User: How does a binder grip a patch of strands and loops where greasy side chains sit among charged ones? My target is a HutD/Ves family protein from Gammaproteobacteria, and my binder is a nanobody.

Target: MIELIRADQYTKMLWKNGAGFTLEIARSQGEADFDWRISMADVTTSGPFSLFPNKQRIISVLDGQGIVLHVDELPAKTLNQGDIFAFHGESQVQSELVNGAIRDLNLISVHDKFHRTLILSGFCFLKIAKI

Starting nanobody: QVQLQESGGGLEQAGDSLRLSCAASGLIPDIDYAGWFRQAPGKEREFVAYIDLSDGRTYYTNSVKGRFTISRDNAKNTVYLQMNSLKPEDTAVYYCAREETERLRRGRIFTLYWGQGTQVTVSS

The predicted pose of the binder on its target:
Amino acid sequence: MIELIRADQYTKMLWKNGAGFTLEIARSQGEADFDWRISMADVTTSGPFSLFPNKQRIISVLDGQGIVLHVDELPAKTLNQGDIFAFHGESQVQSELVNGAIRDLNLISVHDKFHRTLILSGFCFLKIAKI
Amino acid sequence: QVQLQESGGGLEQAGDSLRLSCAASGLIPDIDYAGWFRQAPGKEREFVAYIDLSDGRTYYTNSVKGRFTISRDNAKNTVYLQMNSLKPEDTAVYYCAREETERLRRGRIFTLYWGQGTQVTVSS
């Protein structure tokens, strides 16, 4: 089944710290914690990422001049538009904007239940498959 | 689909030595790092050491400098943590981590993988 979800159907959630907002595109069914969630985030100020215990996370920069990620004391990495980073949701991440705000795409899912694929080309292609 | 398997954990006395191994199966990376982290009960996971697999450069958290040595065997896709002069505060589950980079026609994919963990217990 294919479902089309248009931008006017996205749920906007402002961050409590004022550093950005999230546009939730879709999430798994249910009322408790999600099994998977697809969202975009506008990151307007440098700062930490939220923790998502027991989740795998894939992010990609859709728009903007880049963001530097400091993940769990590993060497810093700069994500430019089109770069993809897959990591555990319980990783401690500090971010620094390179030059101005960015918009990123997020896929967050429980890492024992799903295979996850993200392909960025002329279209953004995202696949989530149960194991 | 990189998988990491830690081994070598166990029960030791203070002052003893122990060597952990982390074997990786999967892709040959363009640029790659590997590291060790640990988590004691009730505490957050903390960084211990990492190594740049291309040039061998290493980094250590202050509490293990001079006692622990991270090393690699690229032919076996294995990273080691030699732990000397063990202290009770080294008691933790030790996790290995590996970052792989895949270059695409446009952009890059960075993936951070974690092992299942191996218990190290140091008694006084």

Model: The starting design pairs its CDR3 backbone with a target strand at I84 and A86, while CDR1, CDR2 and the framework meet the target loop from D72 to P75. Numbering is sequential along each chain, not by an antibody scheme. All structures and outcomes here are computed, not measured.

User: The binder's R106, in CDR3, only grazes target G82. Does the R106H candidate hold on more tightly?

Model: Seemingly not; its predicted grip stays similar. Histidine just brushes target Q81 and G82, so this position probably contributes little. The starting design remains the current lead.

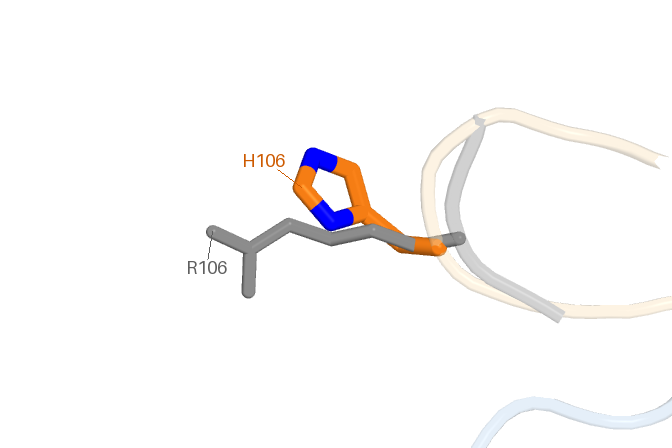
R106H, with no target residue near enough to draw; close-ups show old side chains in gray, new ones in orange and target residues in blue. Throughout, dashed lines are the polar contacts of just the one model drawn; the discussion ignores those that don't recur across predictions.

User: E99 in CDR3 lies against target K77 and forms a salt bridge with it. If E99I were made, would binding suffer?

Model: No, predicted binding actually improves, and this becomes the current lead. Isoleucine rests against target L74 and K77. Binder Y33 gains contact with K77 and W114 with D72, while T111 eases away from A86. Covering leucine and lysine's hydrocarbon stem may be worth more than that charge pair.

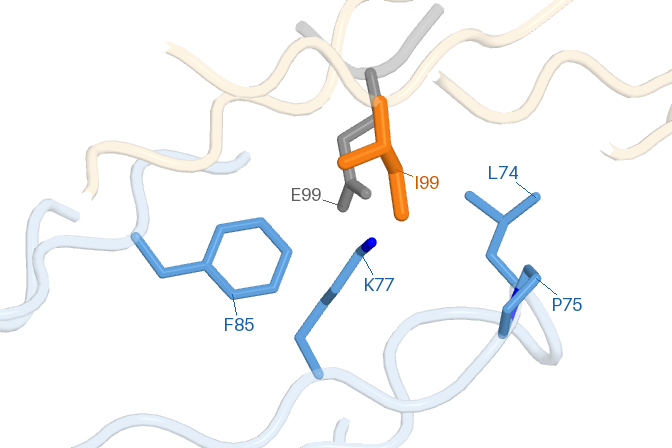
E99I beside target L74, P75, K77 and F85.

User: In CDR3, G107 skims target G82 and D83. F110 nestles against K77, L79, D83 and F85, with backbone hydrogen bonds to I84 and A86. Is G107Y/F110M a stronger binder than the current lead?

Model: No, it is predicted to be far weaker, with no reliable pose. Losing the aromatic ring or glycine's flexibility could be responsible, but the pair cannot be separated.

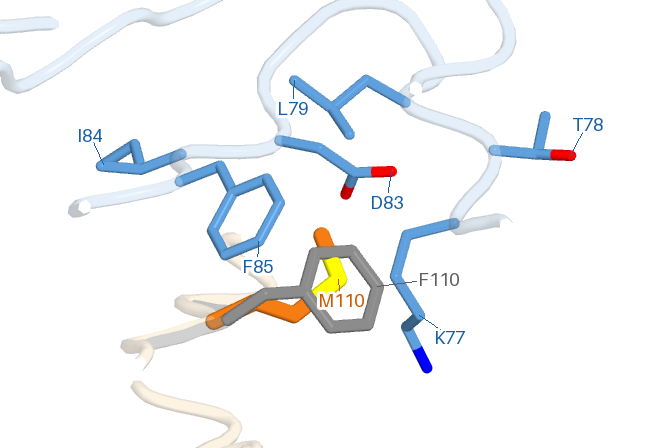
F110M near target K77, L79, D83 and F85.

User: I99 touches target L74 and K77, and I109 in CDR3 leans on target I84. Does I99E/I109L grip more tightly?

Model: Seemingly not; its predicted grip loosens, and its placement is uncertain. Restoring glutamate undoes a favorable swap, so leucine's own effect is unclear.

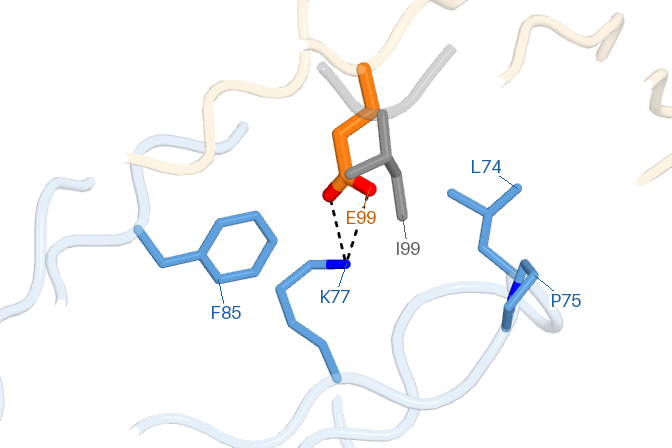
I99E near target L74, P75, K77 and F85.

User: Y50 in CDR2 rests on target P75, and F110 sits against K77, L79, D83 and F85. Would Y50L/F110M hurt binding?

Model: Yes, predicted binding suffers badly, and no dependable pose emerges. Both swaps remove aromatic rings. F110M appears in both large losses so far, which casts suspicion on it without isolating it.

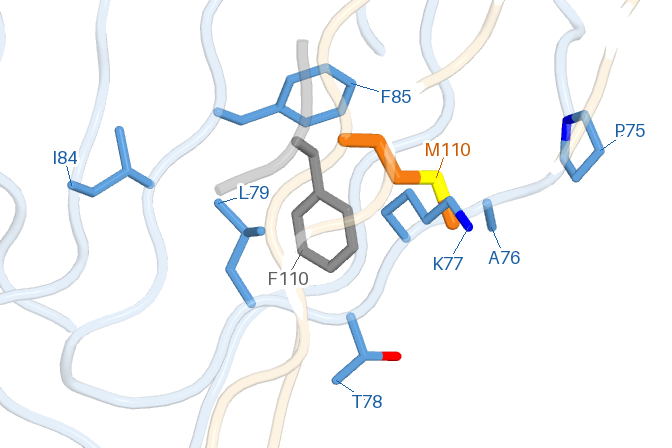
F110M near target K77, L79 and F85, with the variant overlaid on the earlier design's pose.

User: G107 borders target G82 and D83, and I109 contacts I84. Is G107S/I109F stronger than the current lead?

Model: No, far weaker in the prediction, without a trustworthy pose. Serine could restrict the loop, or phenylalanine could crowd the strand pairing.

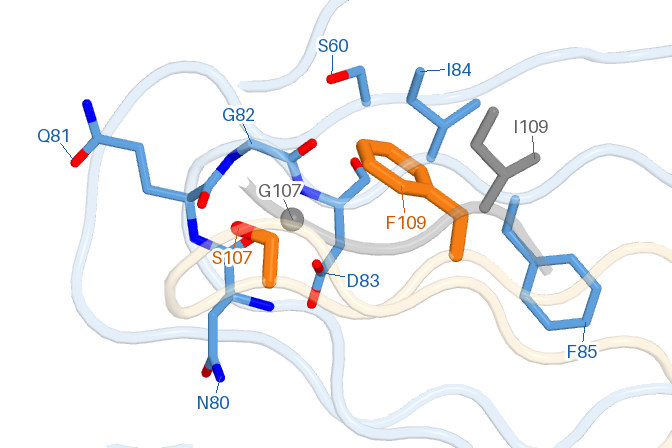
G107S/I109F near target G82, D83 and I84, superimposed on the earlier design's pose.

User: R108 in CDR3 packs against target D83, forms a salt bridge with it and hydrogen-bonds to the T78 backbone. Its own backbone bonds to D83 and I84. Does R108K hold on more tightly?

Model: Seemingly not; the modelled grip is similar, so the current lead stays. Lysine keeps the D83 and I84 interactions, although the T78 bond goes and binder F110 loses contact with D83. Keeping the positive charge appears sufficient in this setting.

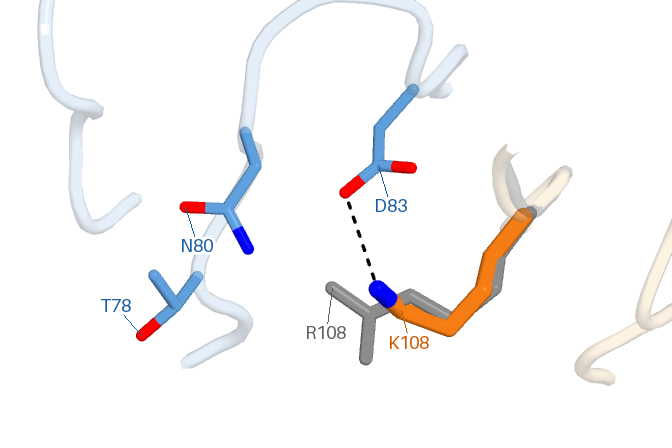
R108K beside target T78, N80 and D83.

User: F110 lies against target K77, L79, D83 and F85, while its neighbor T111 hardly reaches F85 and A86. Would binding suffer with F110W/T111I?

Model: No, it is expected to improve, making this the current lead. Tryptophan keeps phenylalanine's partners and backbone bonds, and isoleucine settles onto target A86. Binder R108 loses its T78 bond and its packing and salt bridge with D83. Extra nonpolar surface plausibly outweighs those losses, though neither swap can take the credit alone.

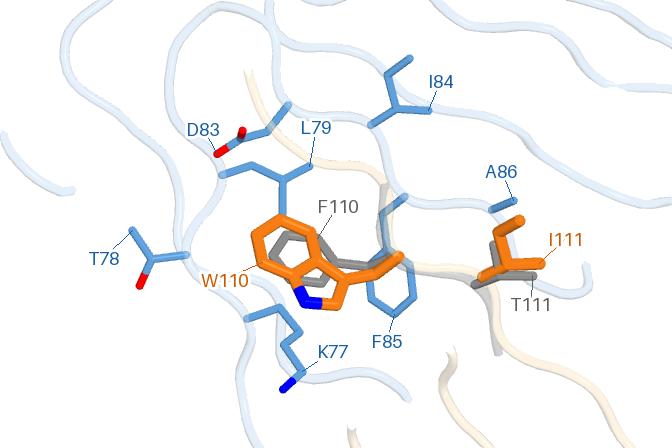
F110W/T111I among target K77, L79, D83, F85 and A86.

User: R108 now holds target D83 and I84 only through its backbone. Is R108K stronger than this lead?

Model: No, it is predicted to be weaker. Lysine makes the same backbone bonds, so the contacts do not explain the drop. A swap that is neutral in one design can carry a cost in another.

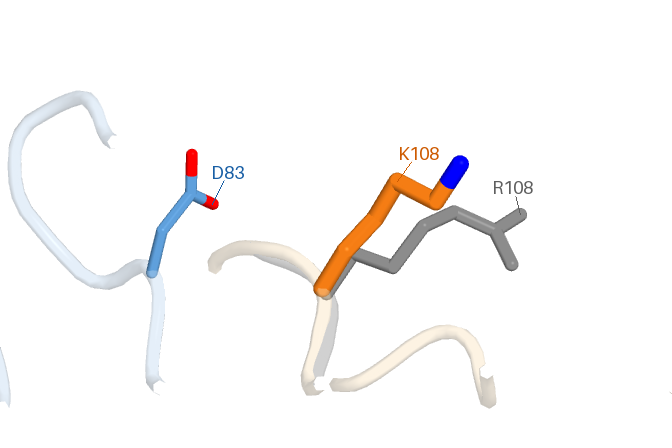
R108K beside target D83.

User: R106 now brushes target G82 and G122. Does R106S tighten the hold?

Model: Seemingly not; the computed grip is about the same, and the lead is unchanged. Serine only skims target Q81, G82 and L120. Like histidine, it suggests that this peripheral position tolerates change.

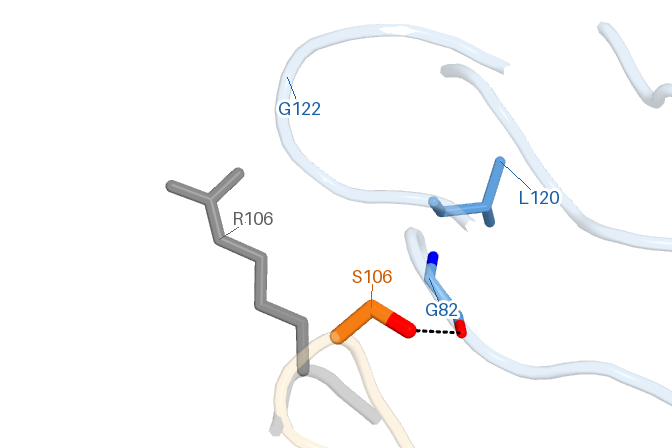
R106S near target G82, L120 and G122.

User: G107 still makes only glancing contact with target G82 and D83. Would G107F alone harm binding?

Model: Yes, predicted binding suffers. Phenylalanine lies against target G82, and binder R108 even regains its T78 bond and its D83 packing and salt bridge, so the contacts leave the loss unexplained. Perhaps the loop needs a backbone shape that comes easily to glycine, which would also fit the tyrosine and serine candidates.

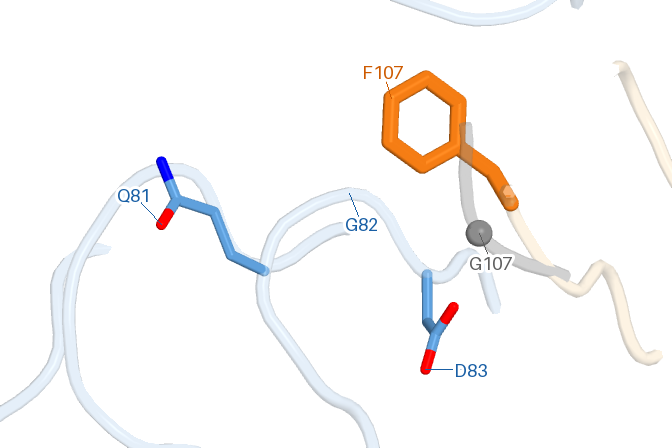
G107F beside target Q81, G82 and D83.

User: Y33 in CDR1 covers target L74 and P75. Is Y33R stronger than the current lead?

Model: No, it is modelled as far weaker, and no convincing pose is found. A positive charge probably suits this nonpolar patch poorly, especially with target K77 nearby.

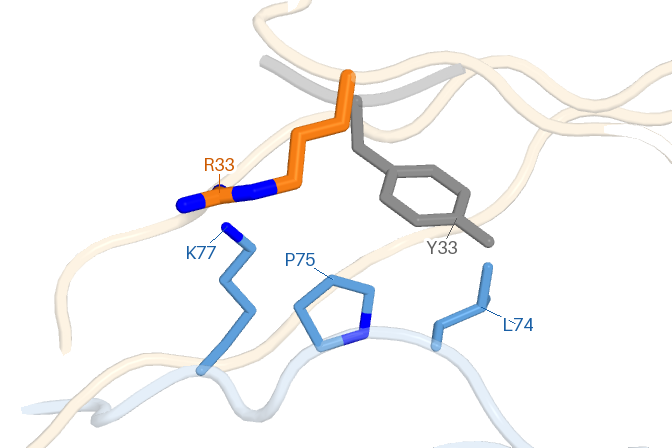
Y33R near target L74, P75 and K77, overlaid on the earlier design's pose.

User: I109 leans on target I84. L112, also in CDR3, fits against L74 and F87 and pairs its backbone with A86. Does I109M/L112T hold on more tightly?

Model: Seemingly not; the predicted grip loosens greatly, leaving no reliable pose. Threonine is shorter and more polar than leucine and may cover that greasy patch poorly, but methionine could contribute too.

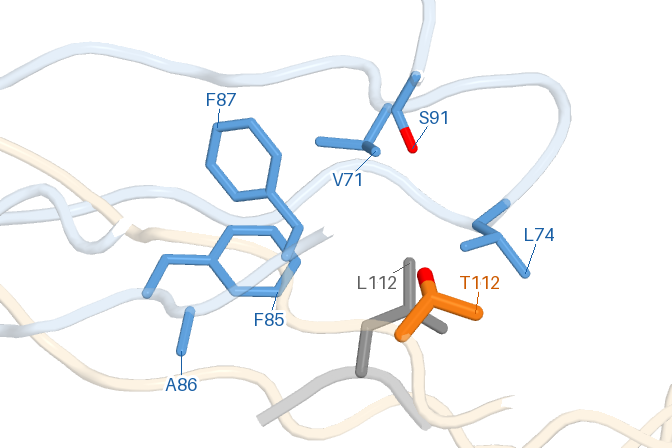
L112T near target V71, L74 and F87, placed on the earlier design's pose.

User: R108 bonds through its backbone to target D83 and I84, and I109 touches I84. Would R108I/I109V set binding back?

Model: Yes, by a large predicted margin, and the placement is unreliable. Isoleucine removes a positive charge near D83, while valine offers I84 less surface. Either might matter.

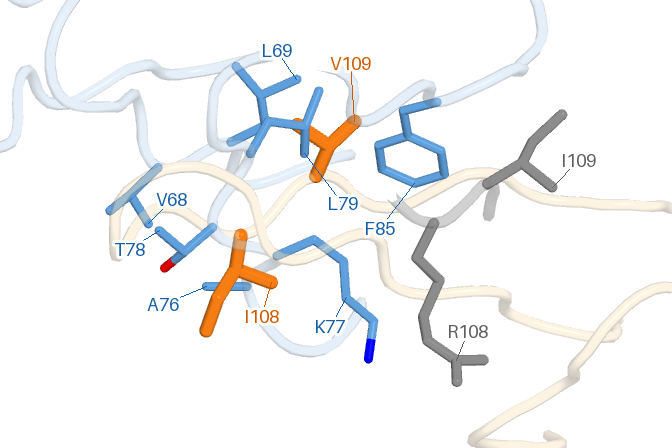
R108I/I109V near target K77, T78, L79 and F85, superimposed on the earlier design's pose.

User: R108 has those same backbone bonds, and W110 lies against target K77, L79, D83 and F85. Is R108L/W110R a stronger binder?

Model: No, it is expected to be far weaker, with no credible pose. Arginine at 110 would bring charge to a largely hydrophobic spot beside a lysine, a plausible penalty, though the swap at 108 clouds the attribution.

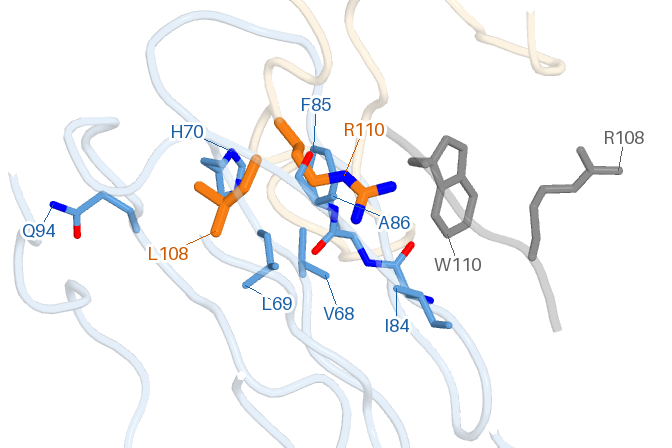
R108L/W110R near target I84, F85 and A86, overlaid on the earlier design's pose.

User: Y33 sits on target L74 and P75. Does Y33I take a firmer hold?

Model: Seemingly yes; predicted binding improves, and this becomes the current lead. Isoleucine keeps the P75 contact but not L74, and framework residue F37 gains contact with target D72. A compact nonpolar side chain may let this face settle better than either tyrosine or arginine does.

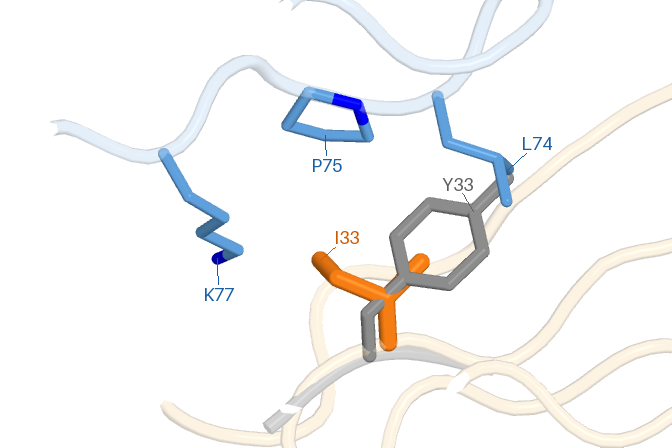
Y33I beside target L74, P75 and K77.

User: D32 in CDR1 forms a salt bridge with target K77. If D32Q were made, would binding suffer?

Model: Yes, the prediction is for weaker binding. Neutral glutamine scarcely reaches K77, and binder W110 loses contact with target D83. The charge pair likely matters here, with D32 meeting the lysine's tip while I99 and W110 flank its stem.

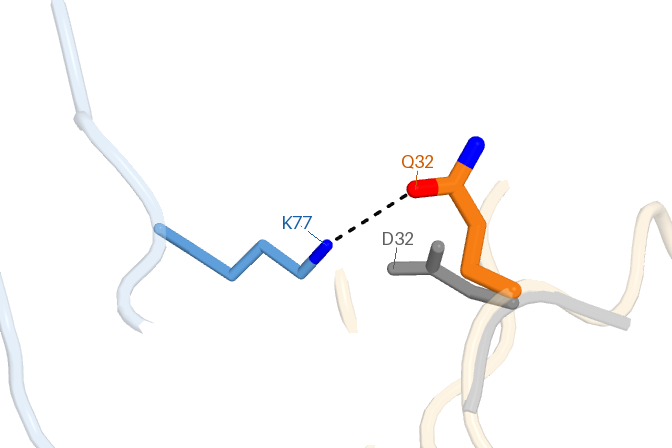
D32Q beside target K77.

User: L112 rests against target L74 and F87, with its backbone bonded to A86. Is L112S stronger than the current lead?

Model: No, far weaker by prediction, and no pose can be trusted. Serine could still make the backbone bonds, so this single swap points to leucine's hydrophobic bulk, in keeping with the threonine candidate.

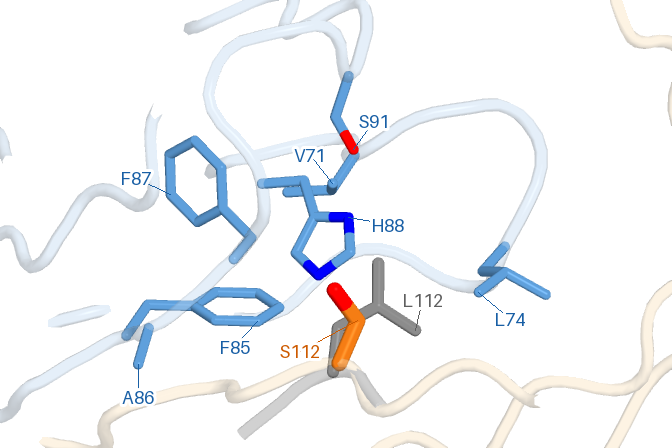
L112S near target L74, A86 and F87, placed on the earlier design's pose.

User: Which design comes out best overall?

Model: The one carrying Y33I/E99I/F110W/T111I. It is predicted to bind far better than the start, with moderate confidence in its modelled interface.

Final nanobody: QVQLQESGGGLEQAGDSLRLSCAASGLIPDIDIAGWFRQAPGKEREFVAYIDLSDGRTYYTNSVKGRFTISRDNAKNTVYLQMNSLKPEDTAVYYCARIETERLRRGRIWILYWGQGTQVTVSS

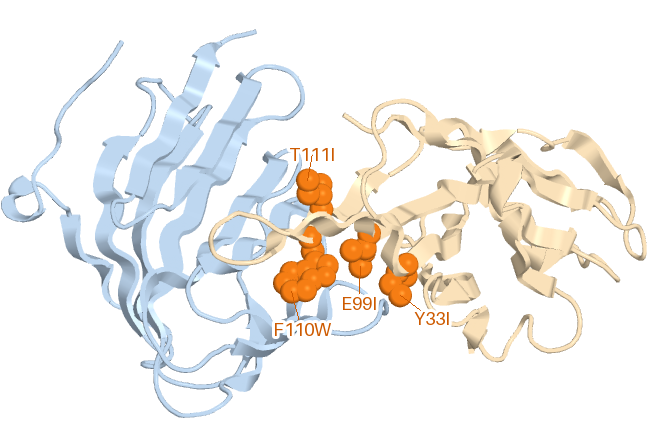
The final complex, with the target pale blue, the binder pale orange and side chains that differ from the start as orange spheres.

User: So what does this target want from a binder?

Model: The predictions favor a CDR3 whose backbone, at 108, 110 and 112, pairs with target I84 and A86, with nonpolar side chains around that pairing. They favor leucine at 112 against target L74 and F87, and an aromatic at 110 against K77, L79 and F85, best as tryptophan together with isoleucine at 111. Isoleucine suits 99 and 33, facing the target's L74, P75 and K77, while aspartate at 32 answers the lysine's charge. Binder F37, F47, Y50, L104 and W114 complete the modelled surface, though none is tested alone.

The predictions also favor keeping glycine at 107 and arginine at 108. Isoleucine at 109 is the cautious choice, since its replacements lose ground only alongside other swaps, whereas 106 is permissive. They argue against arginine at 33, a small polar residue at 112, a bulky ring at 107 and removing the charge at 32.